User: The target is the phosphocarrier protein HPr from Bacillota.

Target sequence: MIQFTYTIQDPQGIHARPAGMLVKEAAKFQSKCSVAGNGKTGDLKRIFSLMGMGIKAGMELTVSVEGPDEKEAAAALEAFLKANL

Starting minibinder: SERDMYEDLKEFVEEMPDEEVLERAEEFIKILEELLAEEKPGSKEAKELARVIRFFKRLAKAARSGKSLREAKREALRIIERMLQ

Co-folded model of the target and the binder:
């Protein structure tokens, strides 16, 4: 299992477009991809789960990745967050 | 896939606290309308988004109408079950 944290920089938080793109990115991998933030937990492969967390600018997320491709998945998800959120 | 999206929606509504129903429905209408605006008009994806937007609009209307939030949520779940068929 690989965990990393990221603090959302986008002033709109995790809004619709980047949320959809993030879910598509996570869906490329077999590993389980979960997220904790705003006092909630969610599944990065489920758009309603993710968007229902209400993640806003400045909030810290903890991303947990576990599975056969967890190294690749964690690297891709962290890169996505840095580039888009 | 369309079925995966409706299953995600069902779980989201089942887990939603009753007191959050109206706020969540209104929040998701805004989010989904942004996603719809990015889709090709008339596509399968656009039609699916439009159905989910209509679902949340019905949920918000029921919540405003003075029905118990628990009953509004139960009606919403019955609608989702029909969407899965």
């Amino acid at each position: 299992m690989i965990q990393f944290t990221y603090t959302i920089q986008d002033p709109q938080g995790i809004h619709a477009r980047p949320a959809g793109m993030l879910v598509k990115e996570a869906a490329k991998f077999q590993s389980k991809c979960s997220v904790a933030g705003n006092g909630k937990t969610g599944d990065l492969k489920r758009i309603f789960s993710l968007m229902g967390m209400g993640i806003k600018a400045g909030m810290e997320l903890t991303v947990s990745v576990e599975g056969p491709d967890e190294k690749e998945a964690a690297a891709a998800l962290e890169a996505f967050l840095k580039a888009n959120l | 896939s369309e079925r995966d999206m409706y299953e995600d929606l069902k779980e989201f509504v089942e887990e939603m606290p009753d007191e959050e129903v109206l706020e969540r429905a209104e929040e998701f209408i805004k989010i989904l309308e942004e996603l719809l605006a990015e889709e090709k008009p008339g596509s399968k994806e656009a039609k699916e988004l439009a159905r989910v937007i209509r679902f949340f609009k019905r949920l918000a209307k029921a919540a405003r109408s003075g029905k118990s939030l628990r009953e509004a949520k139960r009606e919403a779940l019955r609608i989702i079950e029909r969407m899965l068929q």

All structures and binding outcomes here are computed, not measured.

The first candidate changes binder aspartate 4 to glutamate, at a helix 1 position with no steady target contact. Is binding diminished?

Model: No, predicted binding is undiminished, though the candidate cannot be placed confidently on the target. The starting design remains the parent, the best design so far.

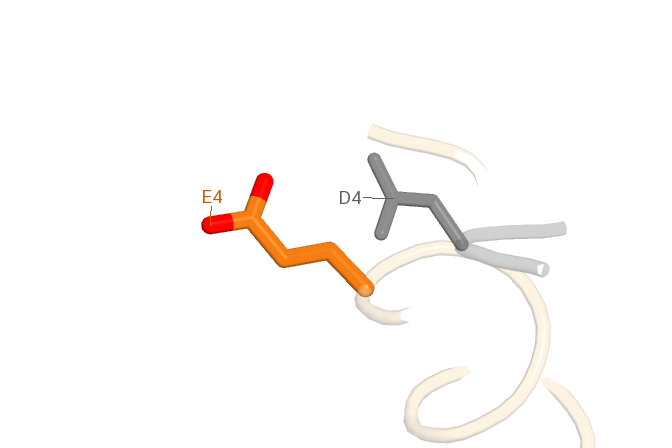
Aspartate 4 to glutamate, with the old side chain gray and the new orange; target residues, otherwise blue, are too distant to appear. Only one of the repeated predictions is pictured each time, with dashes for its possible hydrogen bonds; some don't hold up in repeat predictions, and the text doesn't count them.

User: Are methionine 5 to leucine, phenylalanine 12 to tyrosine and isoleucine 31 to valine together an upgrade? In helix 1, Met5 grazes target Phe48, and Phe12 rests on Phe48 and Gly52. In helix 2, Ile31 meets target Ala16 and Met51.

Model: Yes, a predicted upgrade, and the new parent. The binder shifts, setting Leu5 against target Phe48, Tyr12 against Phe48 and Met51, and Val31 against Ala16 and Arg17. Better enclosure of Phe48 may help, but no single mutation can be credited.

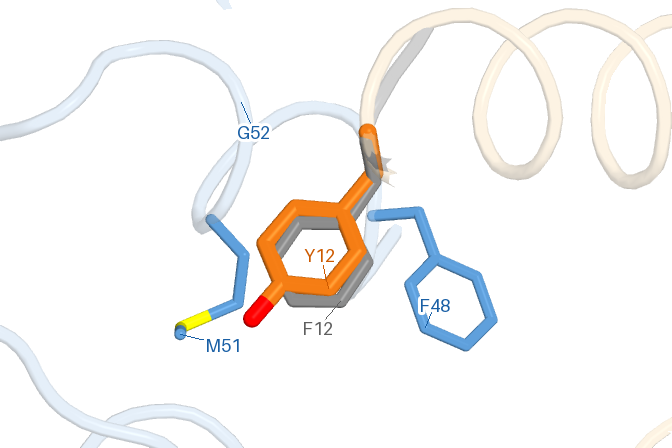
Phenylalanine 12 to tyrosine near target Phe48, Met51 and Gly52, with the old binder overlaid on the new pose.

User: Is leucine 9 to lysine neutral? This helix 1 leucine touches target Phe48.

Model: No, it is predicted to be highly detrimental. No reliable pose emerges, probably because a charged group is costly to bury beside an aromatic ring.

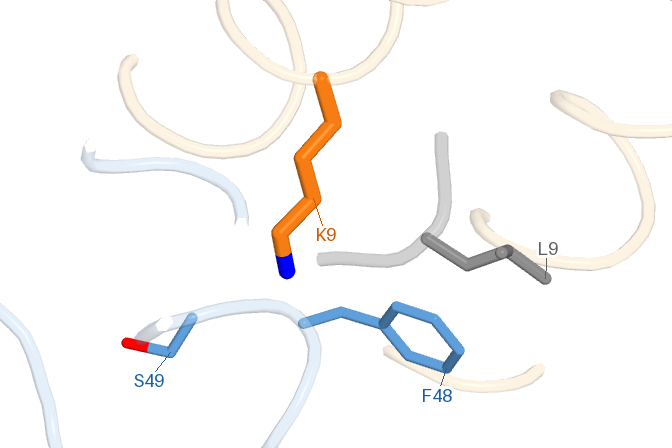
Leucine 9 to lysine, overlaid on the parent's pose near target Phe48 and Ser49.

User: How does combining phenylalanine 28 to isoleucine, valine 31 to isoleucine and isoleucine 79 to valine fare? In helix 2, Phe28 contacts target Ala16, Ile47, Phe48 and Met51, and Val31 contacts Ala16 and Arg17. Ile79, in helix 4, has no steady contact.

Model: It fares worse in the prediction. In a shifted pose, Ile28 keeps only target Phe48, Ile31 meets Ala16 and Met51, and Val79 stays uninvolved. Isoleucine, branching near the backbone, may fill position 28 poorly, though its effect is not isolated.

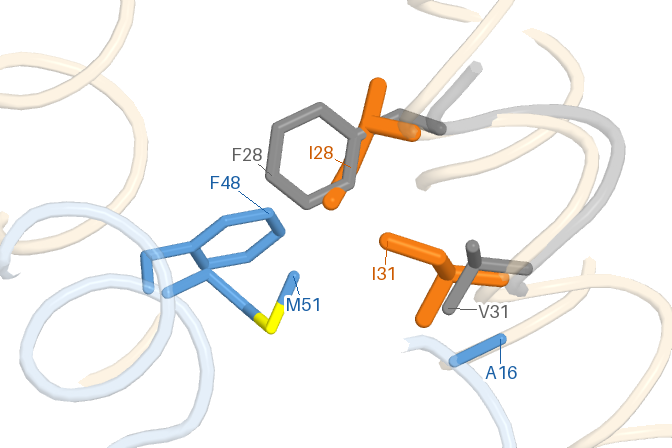
Phenylalanine 28 and valine 31 to isoleucine near target Ala16, Phe48 and Met51, with the old binder overlaid on the new pose.

User: Sort arginine 24 to glutamine as stronger, weaker or unchanged. This helix 2 arginine lies near target Lys56.

Model: A stronger predicted binder, which becomes the parent. Gln24 makes no steady contact, while binder Glu27 gains a hydrogen bond to target His15. Removing a positive charge plausibly eases repulsion.

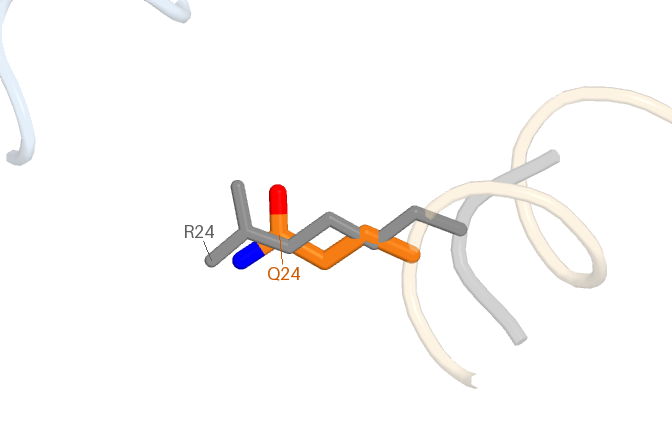
Arginine 24 to glutamine, with no target residue close enough to draw.

User: Does methionine 16 to lysine make binding tighter or looser? Met16 sits in a loop without steady target contact.

Model: Looser, as modelled. Lys16 reaches target Gly52, and binder Leu35 and Glu38 meet target Lys24. These added contacts do not explain the decline.

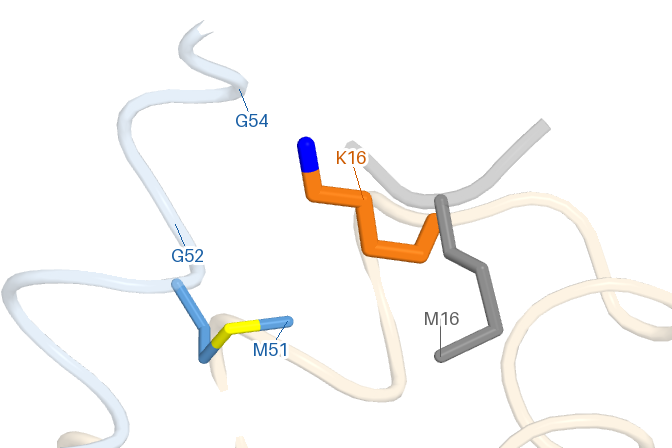
Methionine 16 to lysine near target Met51, Gly52 and Gly54.

User: Binder Asp4 now touches target Arg46. Does aspartate 4 to glutamate diminish binding in this parent?

Model: No, computed binding is about the same, so the parent stays. Glu4 adds a salt bridge to target Arg46, perhaps worth little because water competes for both charges.

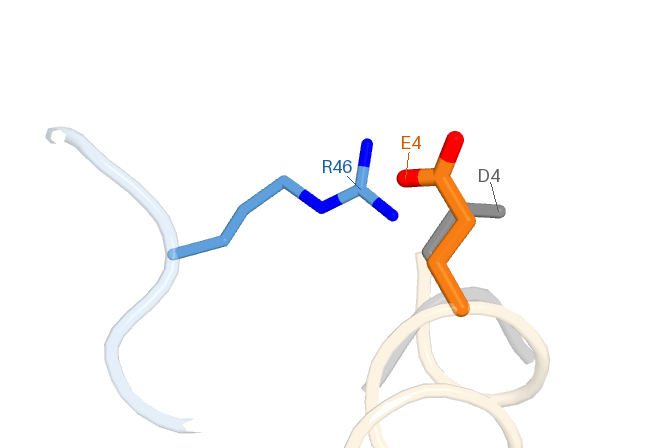
Aspartate 4 to glutamate beside target Arg46.

User: Are aspartate 18 to proline, glutamate 23 to lysine and phenylalanine 28 to leucine, all in helix 2, an upgrade? Asp18 has no steady contact, Glu23 brushes target Gln12, and Phe28 covers the target's hydrophobic patch of Ala16, Ile47, Phe48 and Met51.

Model: No, a large predicted downgrade. Pro18 and Lys23 have no steady target partners, and Leu28 loses target Ile47. This candidate alone cannot assign the blame.

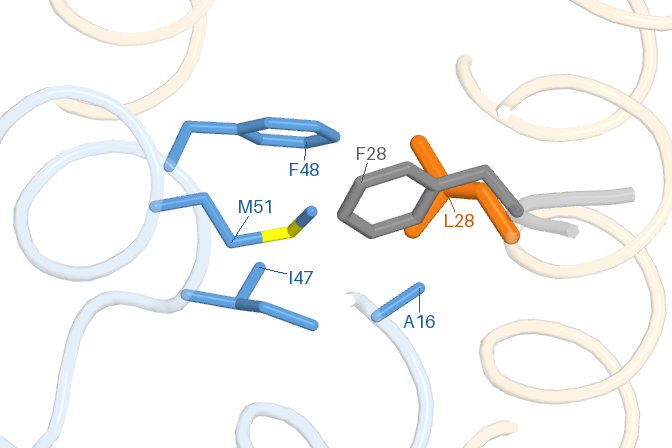
Phenylalanine 28 to leucine among target Ala16, Ile47, Phe48 and Met51.

User: Are glutamate 27 to threonine, phenylalanine 28 to serine and valine 31 to isoleucine neutral together? Glu27 hydrogen-bonds to target His15 and touches Ala16, Phe28 covers the patch, and Val31 meets target Ala16 and Arg17.

Model: No, they are expected to be very detrimental, and the pose becomes uncertain. Small, polar serine probably leaves the patch uncovered, although the other mutations may contribute.

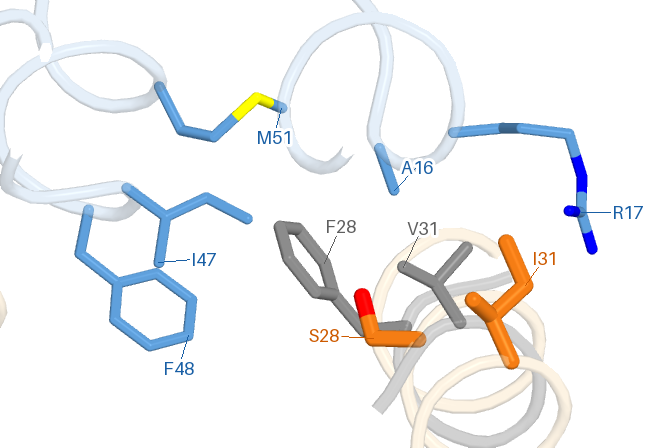
Phenylalanine 28 to serine and valine 31 to isoleucine, overlaid on the parent's pose near target Ala16, Arg17, Ile47, Phe48 and Met51.

User: How do aspartate 4 to glutamate, leucine 5 to phenylalanine and valine 52 to phenylalanine fare together? Asp4 touches target Arg46, while Leu5 and helix 3's Val52 touch target Phe48.

Model: They fare far worse in the prediction, with no dependable pose. Glu4 alone is neutral, so one or both new rings probably crowd the space for target Phe48.

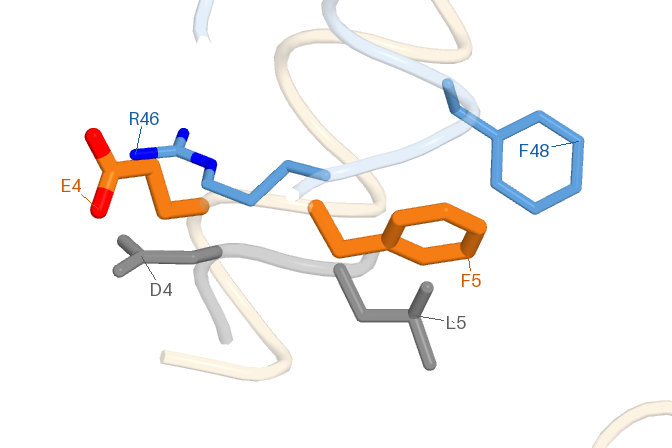
Leucine 5 to phenylalanine and aspartate 4 to glutamate, overlaid on the parent's pose near target Arg46 and Phe48.

User: Where does aspartate 18 to proline alone belong: stronger, weaker or unchanged? Asp18 has no steady target partner.

Model: A weaker predicted binder. Pro18 has no partner either. Binder Leu35 gains target Lys24, but Tyr12 loses target Gly52, and Glu27 its bond to target His15. Proline may act indirectly by constraining the backbone of helix 2.

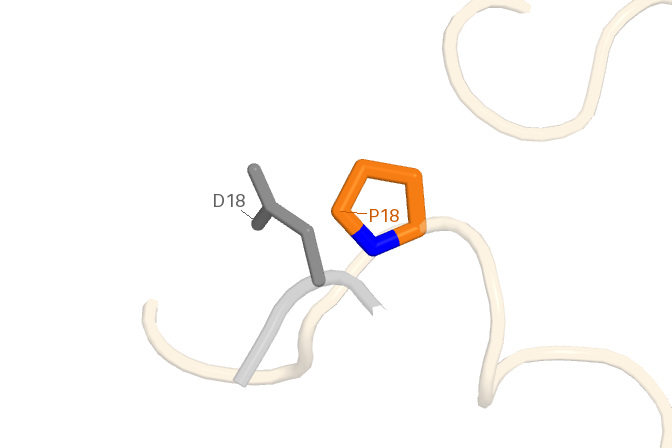
Aspartate 18 to proline, with no target residue in range.

User: Is phenylalanine 28 to leucine alone, on the hydrophobic patch, tighter or looser?

Model: Neither; predicted affinity roughly matches the parent, which stays. Leu28 keeps target Ala16, Phe48 and Met51. Binder Glu11 gains a salt bridge to target Lys40, and Glu27 a hydrogen bond to target Arg17's backbone. Leucine apparently covers enough of the patch.

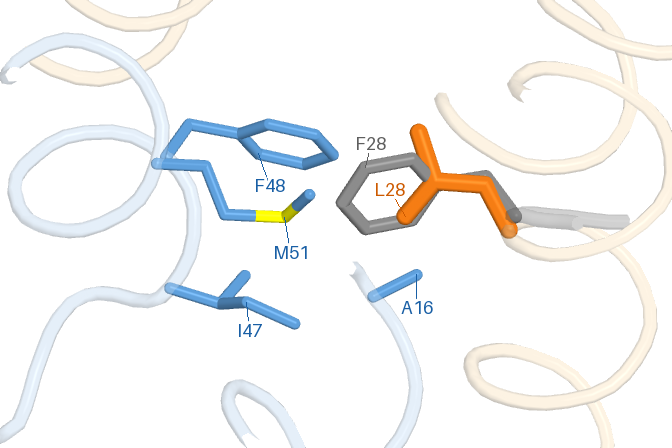
Phenylalanine 28 to leucine beside target Ala16, Ile47, Phe48 and Met51.

User: Is binding diminished by combining methionine 16 to lysine, phenylalanine 28 to leucine and glutamate 38 to leucine? Met16 lacks steady contact, Phe28 covers the patch, and helix 2's Glu38 forms a salt bridge with target Lys24.

Model: No, predicted binding is enhanced, and all three carry forward. Lys16 touches target Gly52, Leu28 keeps Ala16, Phe48 and Met51, and Leu38 lies against target Lys24, perhaps along its hydrocarbon stem. Binder Leu32 also reaches target Phe48, and Gln24 hydrogen-bonds to target Ala16's backbone. Alone, Lys16 is unfavorable and Leu28 neutral, which points to Leu38 or the combination.

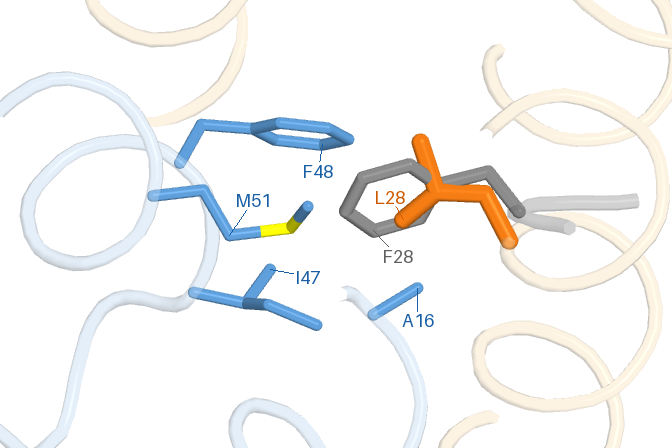
Phenylalanine 28 to leucine with target Ala16, Ile47, Phe48 and Met51.

User: Are glutamate 27 to aspartate and leucine 36 to lysine, both in helix 2, an upgrade? Glu27 touches target Ala16 and Arg17, bonding to the latter's backbone. Leu36 has no steady contact.

Model: Yes, a computed upgrade, and the new parent. The shorter Asp27 only grazes those residues, and Lys36 stays off the interface, so the contacts leave the gain unexplained.

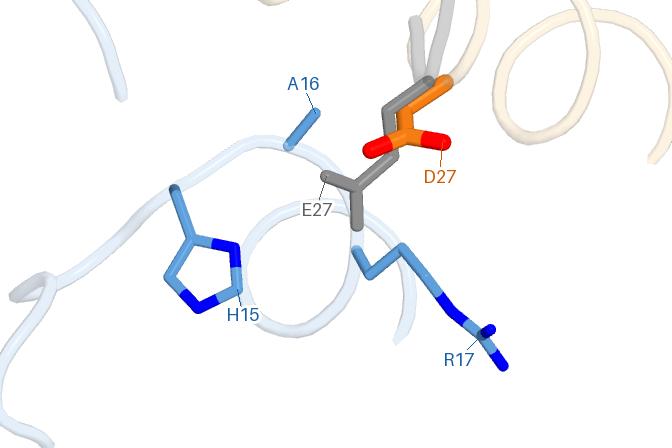
Glutamate 27 to aspartate near target His15, Ala16 and Arg17.

User: Are glutamine 24 to arginine, leucine 28 to isoleucine and valine 31 to isoleucine neutral together? Gln24 bonds to target Ala16 and touches Met51, Leu28 meets target Ala16, Phe48 and Met51, and Val31 meets target Arg17.

Model: No, they are strongly detrimental as modelled. The binder shifts: Arg24 bonds to target Met51's backbone, Ile28 loses Ala16, and Ile31 meets Ala16, Ile47 and Met51. Both candidates with this isoleucine pair move and decline, suggesting poor shape matching, though neither isolates it.

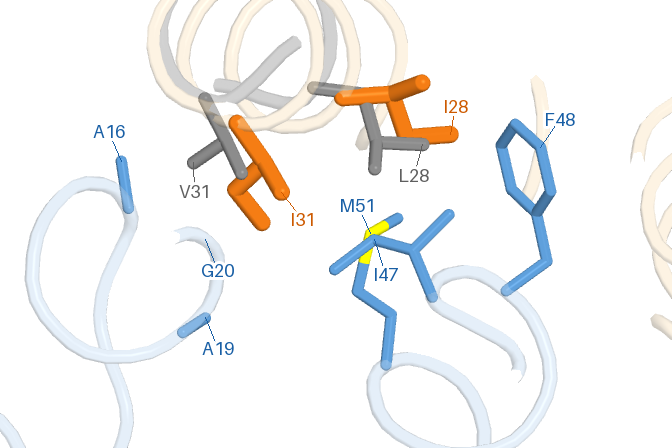
Valine 31 and leucine 28 to isoleucine near target Ala16, Ile47, Phe48 and Met51, with the old binder overlaid on the new pose.

User: How do glutamate 23 to lysine in helix 2 and arginine 54 to lysine in helix 3 fare together? Neither original residue steadily contacts the target.

Model: They are predicted to fare about equally with the parent, which stays. Neither lysine engages the target, probably explaining the tolerance.

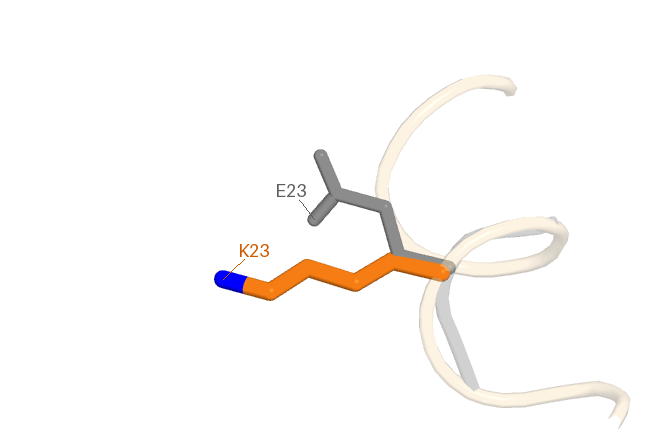
Glutamate 23 to lysine, with no target residue near enough to show.

User: Sort tyrosine 12 to histidine plus leucine 28 to glutamine as stronger, weaker or unchanged. Both original residues touch target Phe48 and Met51, and Leu28 also touches Ala16.

Model: A far weaker predicted binder, without a trustworthy pose. The more polar replacements probably suit the hydrophobic patch badly, though their effects cannot be separated.

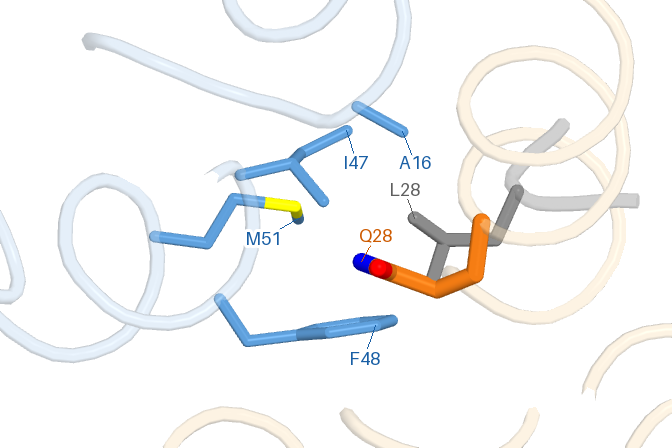
Leucine 28 to glutamine, overlaid on the parent's pose near target Ala16, Ile47, Phe48 and Met51.

User: Is lysine 16 to arginine tighter or looser? This loop lysine rests on target Gly52, near positively charged Lys40.

Model: Tighter by prediction, so it is kept. Arg16 still touches target Gly52 and lies near both Lys40 and Lys56, while binder Glu20 gains a salt bridge to Lys56. That bridge may outweigh the repulsion.

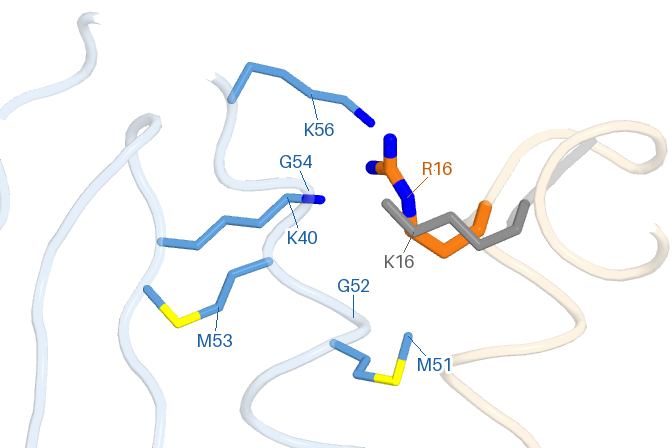
Lysine 16 to arginine near target Lys40, Gly52 and Lys56.

User: Which design is best overall?

Model: That last candidate, which has a confidently modelled interface and far better predicted binding than the start.

Final sequence: SERDLYEDLKEYVEERPDEEVLEQAEDLIKVLEELKALEKPGSKEAKELARVIRFFKRLAKAARSGKSLREAKREALRIIERMLQ

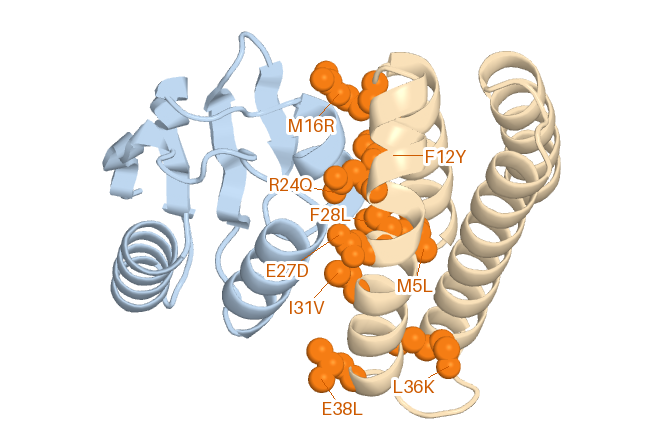
The final complex, with the target pale blue, the binder pale orange and side chains that differ from the start as orange spheres.

User: What does this target want from a binder?

Model: The predictions favor a hydrophobic pocket around target Phe48, built from binder Leu5, Leu9, Tyr12, Leu28, Leu32, Val52 and Phe56. Position 28 suits leucine or phenylalanine, which also reach target Ala16 and Met51.

Around that pocket, the favored design pairs acidic Asp8, Glu20 and Glu34 with target Arg46, Lys56 and Lys24, respectively. Neutral Gln24 bonds to the target backbone, Val31 rests on target Arg17, Leu35 and Leu38 on target Lys24, and Arg16 on target Gly52.

The predictions disfavor lysine at binder position 9 and proline at 18. On evidence from combined mutations only, they also argue against polar replacements at 12 and 28, added rings at 5 and 52, and paired isoleucines at 28 and 31.